# Reading a nanobody interface one mutation at a time

The target is a bacterial ABM domain-containing protein.

Target sequence: MNKGTITEIVEFNIMPGISDEEFIEIVNSLEEGFHKKQKGFIDTELVKGKDRQWIMIQHWESRDSVKESSRLLMREEITNDFRDMIDPKSVRMLILDKIKTWNK

Starting nanobody, numbered sequentially along the chain: QVQLVESGGGLVQAGGSLRLSCVVSGSTSGIRIMGWYRQAPGKQRELVAAITAKGREMYVDSVKGRFTISKDNAKKTVYLQMNSLKPEDTADYFCNLRDSDNFFAFVWGQGTQVTVSS

Predicted starting complex, target first:
Amino acid sequence: MNKGTITEIVEFNIMPGISDEEFIEIVNSLEEGFHKKQKGFIDTELVKGKDRQWIMIQHWESRDSVKESSRLLMREEITNDFRDMIDPKSVRMLILDKIKTWNK
Amino acid sequence: QVQLVESGGGLVQAGGSLRLSCVVSGSTSGIRIMGWYRQAPGKQRELVAAITAKGREMYVDSVKGRFTISKDNAKKTVYLQMNSLKPEDTADYFCNLRDSDNFFAFVWGQGTQVTVSS
Repeated sequence: MNKGTITEIVEFNIMPGISDEEFIEIVNSLEEGFHKKQKGFIDTELVKGKDRQWIMIQHWESRDSVKESSRLLMREEITNDFRDMIDPKSVRMLILDKIKTWNK
Repeated sequence: QVQLVESGGGLVQAGGSLRLSCVVSGSTSGIRIMGWYRQAPGKQRELVAAITAKGREMYVDSVKGRFTISKDNAKKTVYLQMNSLKPEDTADYFCNLRDSDNFFAFVWGQGTQVTVSS
């Protein structure tokens, strides 16, 4: 069990008129250009709900890593294209301690 | 400090048209998106349309084909042309902007009321 491992869940709607393929490419750029370079970043899973709803599920080594990454995401120019595609009033975020994983 | 002033609201018959204007004054460096939201009584404020700095227009399905967002950079003004208005479009309409410094730091105007009678 990895103590301090953190699950970040961010639910949001993308702005209207953006295709799934276009949004996935924006997320590719965000992951390669920003998240991959963040201290304590582990991985991102991107999932889609109904209509314009998407969820990013991310794993981090610590709450400090999540906090610093979130701060930089709101300021760094490389994240602008991603942020433009999100309806900010739709954003909901959970930062959770990972307790246990069950695998097949 | 940035200020947004909406105008152009009013009472109109169903099927009619209105043009909303939003004038931006003050420091405006870093504007990435300007948009229109609306709030009907007892409802949450919801996105209607937005336009990016590069001119990409975005519309929710309920207004697509009826409303047109545009901007005039020289006049620091964003417009919402509302055609084929329906009673369901009745709401307070708010202009907003998003800048490059803050994702959640919405700058809002005071709103302009649109009432569509049947």

All structures here are computed, so every effect on binding is a prediction rather than a measurement.

## 1. R32L

In the binder's CDR1, R32 lies against target N80 and D84 and forms salt bridges with D81 and D84. Does the R32L candidate outperform the starting design, our incumbent, at binding?

Result: No, it is predicted to underperform badly. The binder has no reliable modeled placement. Leucine offers hydrocarbon but no charge, probably a poor trade beside the target's aspartates.

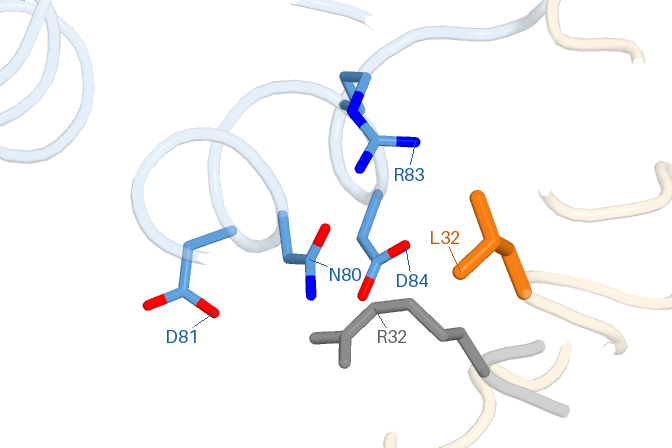
R32L near target N80, D81, R83 and D84, with the old side chain gray, the new one orange and target residues blue. Dashes in these pictures mark polar contacts in a single prediction; the text counts only contacts that most of the models share.

## 2. R98I

The binder's R98, in CDR3, touches target M15 and P88 and hydrogen-bonds to the backbone of I86. Which direction does affinity move with R98I?

Result: Sharply downward in the prediction, and no convincing complex emerges. An isoleucine side chain cannot donate a hydrogen bond, which may leave CDR3 without an anchor.

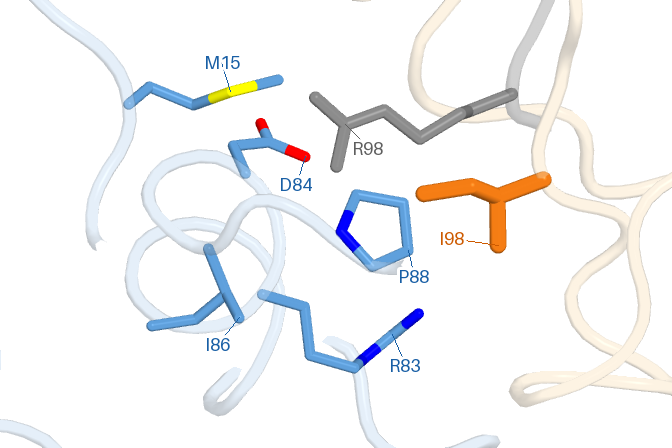
R98I with target M15, R83, D84, I86 and P88.

## 3. R32N

Binder R32 pairs with target D81 and D84, and asparagine would keep the position polar. Is there any binding benefit from R32N?

Result: None. It is a serious predicted liability, leaving the binder's position uncertain. Polarity alone seems insufficient, since asparagine lacks both arginine's reach and its charge.

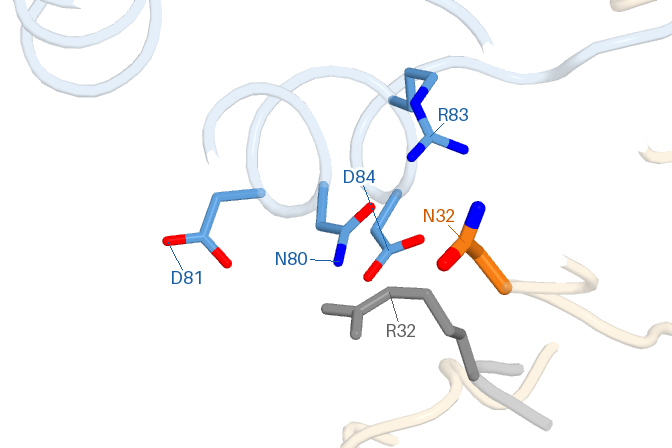
R32N with target N80, D81, R83 and D84.

## 4. A50M

In the binder's CDR2, A50 only grazes target M15. Does A50M, with its longer side chain, outperform the incumbent?

Result: No, it underperforms in the model. M50 does settle against target M15, while binder K54 gains a salt bridge to D81 and M58 reaches I18. But binder Y37 loses target D87 and K89, and L47 loses M15. The added bulk may shift the interface unfavorably.

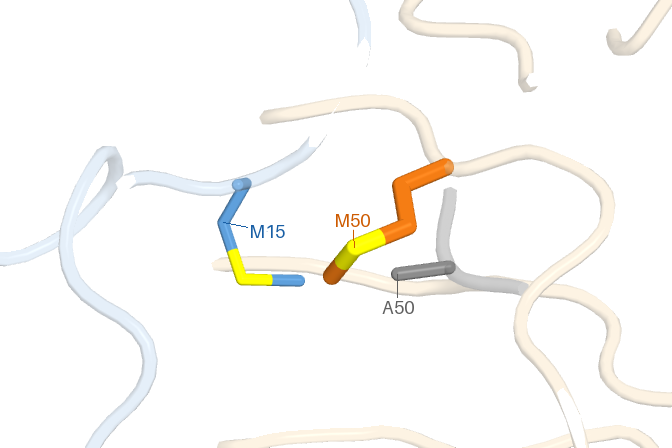
A50M beside target M15.

## 5. R98V

Return to binder R98, which meets target M15, P88 and the I86 backbone. Which way does affinity go with R98V?

Result: Downward, as computed. V98 retains only P88. Binder I33 picks up target M15 and T52 picks up D84, but L47 loses M15. Binder R32 gives up its D81 bridge and D84 packing and comes near the like-charged target R83. As with isoleucine, the missing hydrogen bond is a plausible cause.

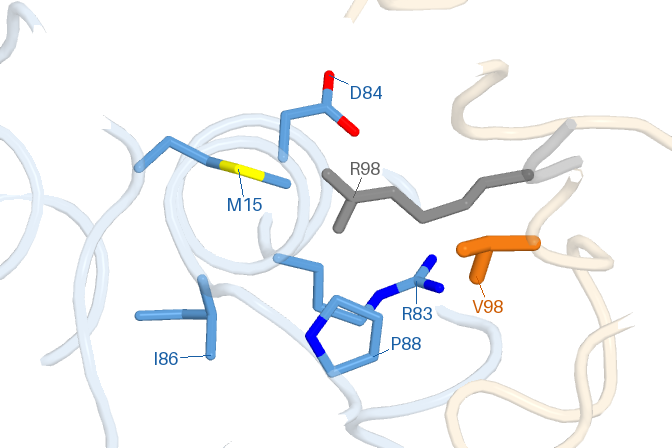
R98V with target M15, R83, D84, I86 and P88.

## 6. R32H

Histidine can carry a positive charge, as binder R32 does beside target D81 and D84. Does binding gain anything from R32H?

Result: Nothing. The predicted cost is large, with no dependable binding arrangement. Histidine is shorter and mostly uncharged at neutral pH, so it probably cannot sustain the salt bridges.

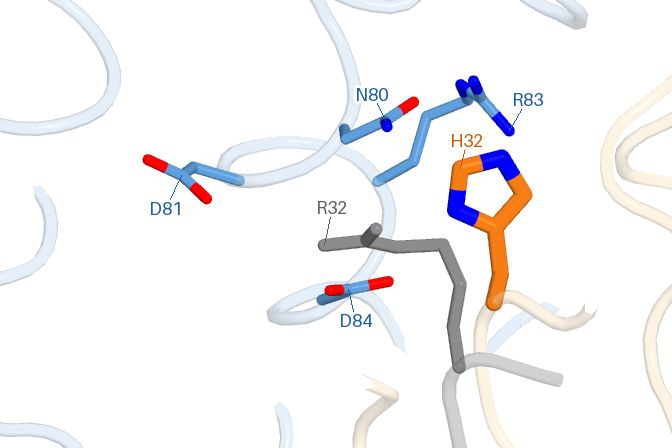
R32H with target N80, D81, R83 and D84.

## 7. R56K and F103P

In the binder's CDR2, R56 pairs with target E22 and hydrogen-bonds to the G17 backbone. In CDR3, F103 nestles among target M74, R83, I86, P88 and V91. Does a candidate with R56K and F103P beat the incumbent?

Result: No, it is expected to bind less well. K56 keeps E22 but loses G17, P103 keeps only M74 and R83, and binder F104 loses V91. Both sites give something up, so neither mutation can be blamed alone.

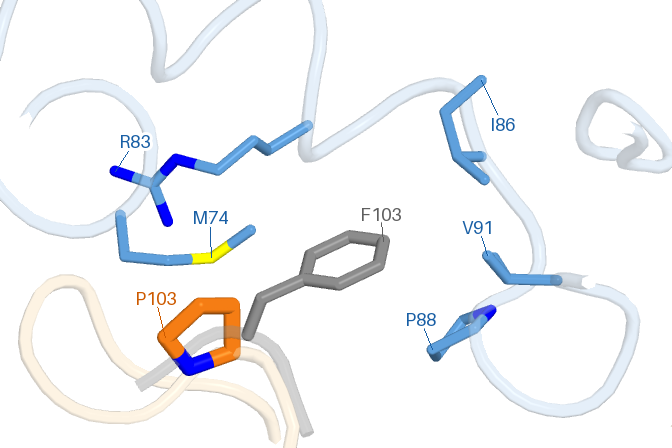
F103P with target M74, R83, I86, P88 and V91.

## 8. F106Y

The binder's F106, in CDR3, rests on target P88 and K89. Where does affinity move when F106Y adds a hydroxyl?

Result: Upward in the prediction, making this the incumbent. Y106 keeps the same partners. Binder K54 gains a salt bridge to target D81 and R98 a hydrogen bond to the D84 backbone, while Y37 loses D87 and K89 and L47 loses M15. Of these changes, only the R98 bond was absent with A50M, so it may be the one that helps.

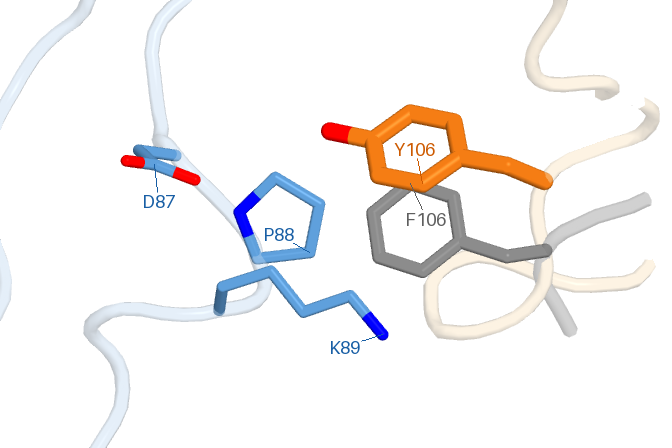
F106Y with target D87, P88 and K89.

## 9. R32W

Besides pairing charges, binder R32 presses against target N80 and D84. Is there any benefit from R32W, which supplies a broad ring?

Result: None. It is a major predicted liability, and the modeled docking becomes unreliable. Extra surface apparently cannot replace a positive charge at this acidic patch.

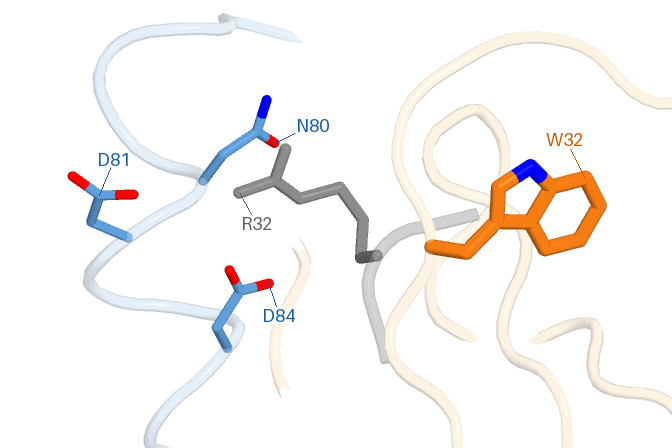
R32W laid onto the earlier design's pose, with target N80, D81 and D84.

## 10. F103V and F104I

In the incumbent, F103 contacts target M74, R83, I86 and P88, and its CDR3 neighbor F104 touches P88. Does F103V with F104I outperform it?

Result: No, predicted binding is far weaker. V103 holds no lasting contact and I104 merely brushes target K89. Binder T52 gains target D84 and R56 gains M85, but R56 loses its G17 bond, and R32 its D81 bridge and D84 packing. Smaller branched residues seem unable to cover this surface, though their separate effects are unknown.

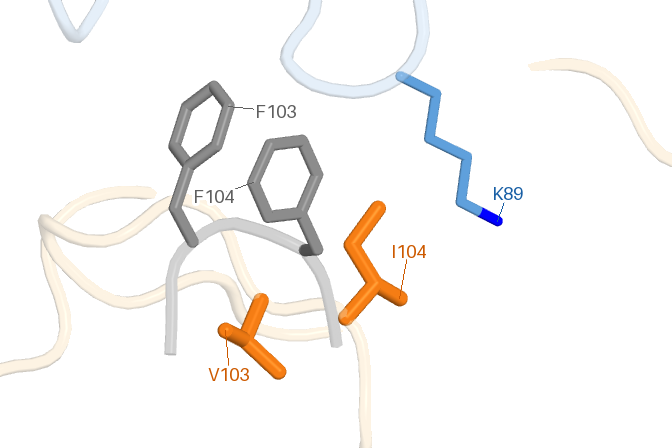
F103V and F104I near target K89, with the old binder laid onto the new pose.

## 11. I33V

The binder's I33, in CDR1, leans on D84 in a target helix. Which direction does affinity take when I33V trims away one carbon?

Result: Upward, by prediction, and I33V joins F106Y in the incumbent. V33 still touches D84. Binder R98 gains a hydrogen bond to the target R83 backbone, although R32 loses its D81 bridge. The smaller residue may let the nearby loops seat better.

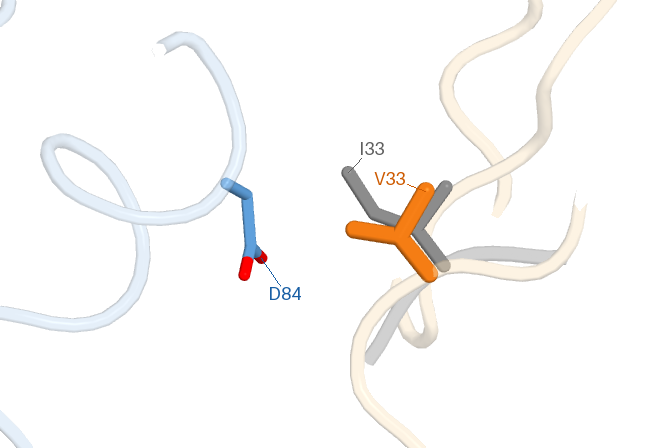
I33V beside target D84.

## 12. D99T and D101S

Neither D99 nor D101, in the binder's CDR3, consistently touches the target. Is there any binding benefit from D99T with D101S?

Result: Yes, a predicted benefit, and both are carried forward. The new residues make no regular contact either, but binder R32 regains target D81, and the backbone of binder S100 hydrogen-bonds to R83. Removing negative charge may ease the approach to an acidic surface, or reshape the loop. Credit belongs to the pair.

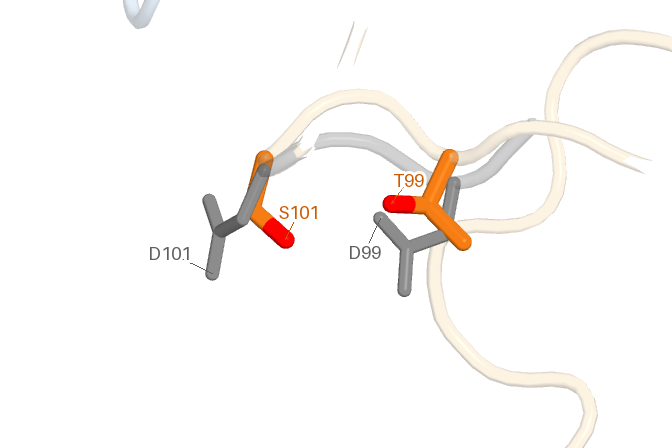
D99T and D101S, with no target residue close enough to draw.

## 13. R32G

Binder R32 again bridges target D81 and D84 while touching N80. Does R32G, which removes the side chain, outperform the incumbent?

Result: No, it falls far short in the prediction. G32 has no stable partner, and binder V60 loses target P16. Any added flexibility apparently fails to repay the lost salt bridges.

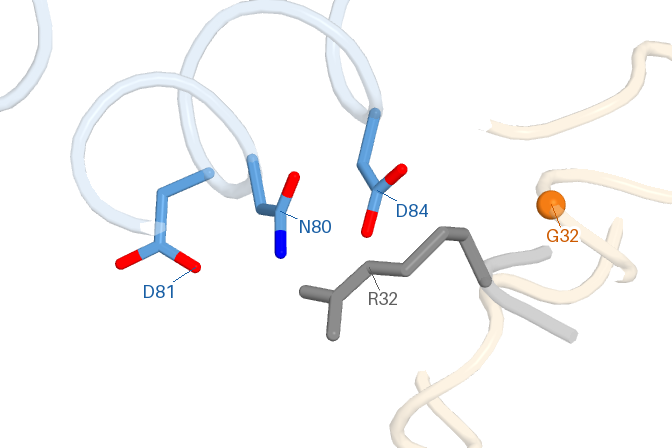
R32G with target N80, D81 and D84.

## 14. A53S and F103P

The binder's A53, in CDR2, has no persistent contact, whereas F103 meets target M74, R83, I86 and P88. Which way does affinity move with A53S plus F103P?

Result: Steeply downward, as modeled. S53 finds no partner, P103 retains only M74, and binder F104 loses target V91. Lost aromatic packing probably contributes, but this candidate cannot separate the mutations.

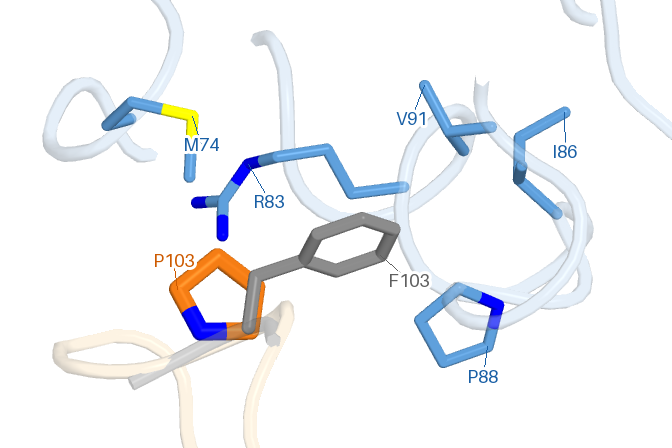
F103P with target M74, R83, I86, P88 and V91.

## 15. R32T

Threonine would put a small hydroxyl-bearing side chain where binder R32 reaches target N80, D81 and D84. Does R32T bring any benefit?

Result: None. The computed penalty is heavy. T32 only skims D84, and binder S100 loses its bond to target R83. Like asparagine, threonine is neutral and probably too short.

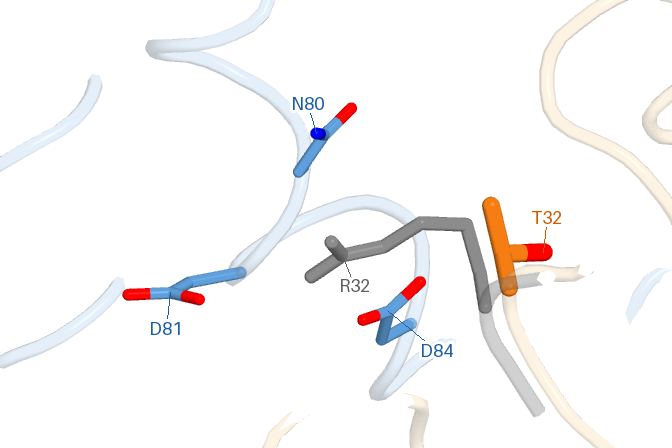
R32T with target N80, D81 and D84.

## 16. F103P

Consider binder F103 by itself, set against target M74, R83, I86 and P88. Does F103P alone outperform the incumbent?

Result: No, it is predicted to underperform. P103 touches only M74, suggesting that proline cannot span this patch; it may also constrain the loop. Candidate 14 fares worse against the same incumbent, so A53S seems to add harm there, for reasons the contacts leave unclear.

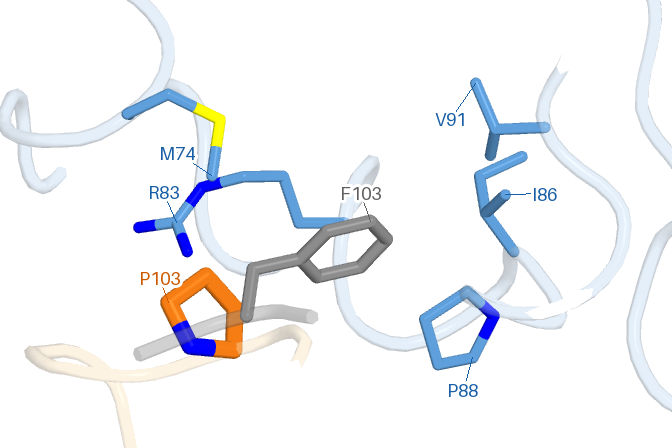
F103P with target M74, R83, I86, P88 and V91.

## 17. K54H

In the binder's CDR2, K54 forms a salt bridge with target D81. Where does affinity go with K54H?

Result: Downward, according to the model. H54 scarcely reaches D81. The acidic helix again seems to prefer a long, positive side chain, though the cost is smaller than at binder position 32.

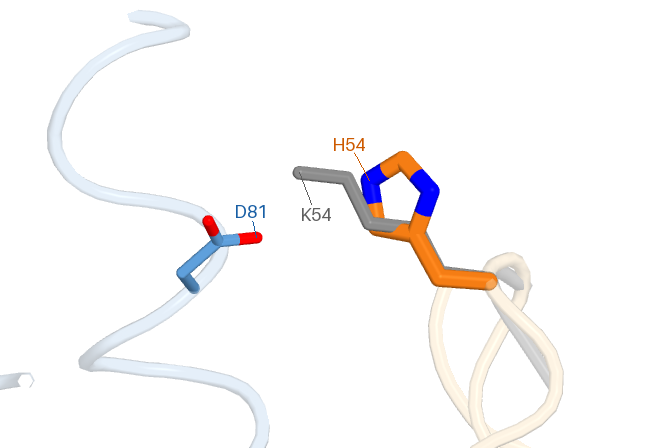
K54H beside target D81.

## 18. R32Y

Tyrosine offers both a ring and a hydrogen-bond donor to target N80, D81 and D84, the partners of binder R32. Is there any gain from R32Y?

Result: None. It is a severe predicted liability. Y32 fails to engage the target steadily, although binder R56 gains contact with M85. Missing charge remains the simplest explanation for every replacement here.

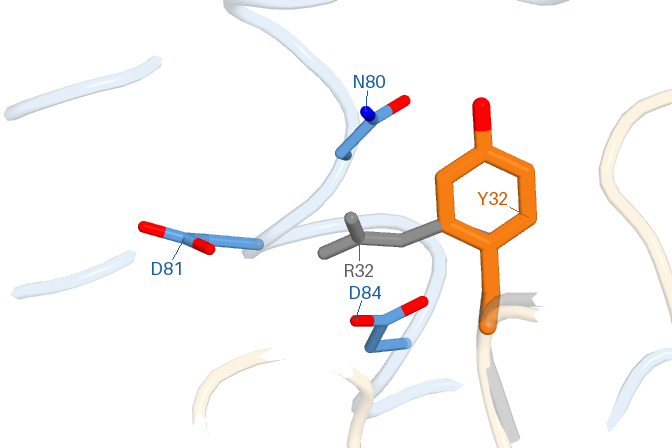
R32Y with target N80, D81 and D84.

## 19. V33Y

Binder V33 sits against target D84. Does the bulkier V33Y candidate outperform the incumbent?

Result: No, it underperforms by a wide predicted margin. Y33 leaves D84 and contacts target M15 instead. With valine favored over isoleucine too, the space beside D84 appears to suit a compact residue.

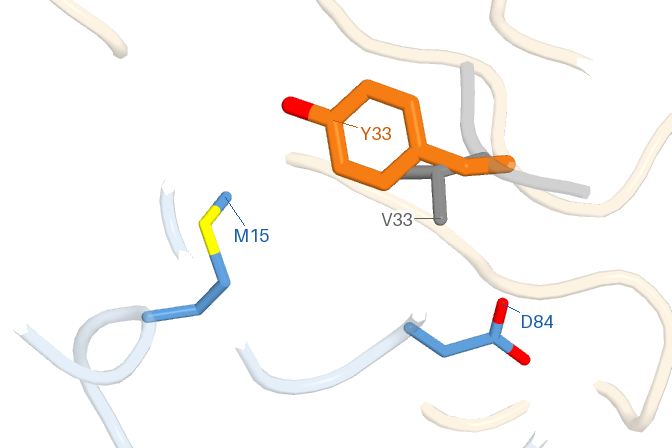
V33Y with target M15 and D84.

## What this target wants from a binder

The best design carries I33V, D99T, D101S and F106Y. It is predicted to bind far better than the starting nanobody, and its interface is modeled with confidence.

Final sequence: QVQLVESGGGLVQAGGSLRLSCVVSGSTSGIRVMGWYRQAPGKQRELVAAITAKGREMYVDSVKGRFTISKDNAKKTVYLQMNSLKPEDTADYFCNLRTSSNFFAYVWGQGTQVTVSS

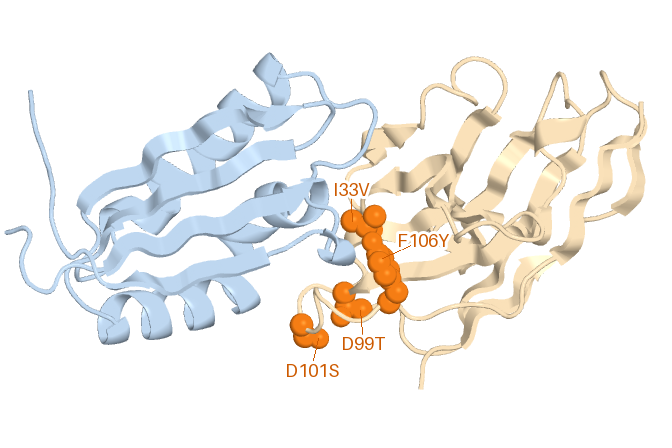
The whole final complex, target pale blue and binder pale orange, with side chains that differ from the start as orange spheres.

The predictions favor long, positive side chains facing the target's acidic helix: binder R32 at D81 and D84, and K54 at D81. Every tested replacement of R32 is very costly. Beside it, they favor a compact valine at binder position 33.

In CDR3, they favor R98, which hydrogen-bonds to the target backbone at R83, D84 and I86. They also favor aromatic rings over the hydrophobic patch of target M74, I86, P88 and V91, supplied by binder F103 and F104, with Y106 on P88. The evidence is firmer for F103 than for F104, which is never changed alone. Binder L47, M58 and V60 cover the target loop around M15 and P16, and R56 reaches G17 and E22, though their individual worth is untested.

The predictions argue against neutral residues at binder position 32, histidine at 54, branched hydrophobic residues at 98, proline at 103 and added bulk at 33 or 50. They also prefer neutral polar residues to the aspartate pair at binder positions 99 and 101, so even positions without a steady target contact deserve attention.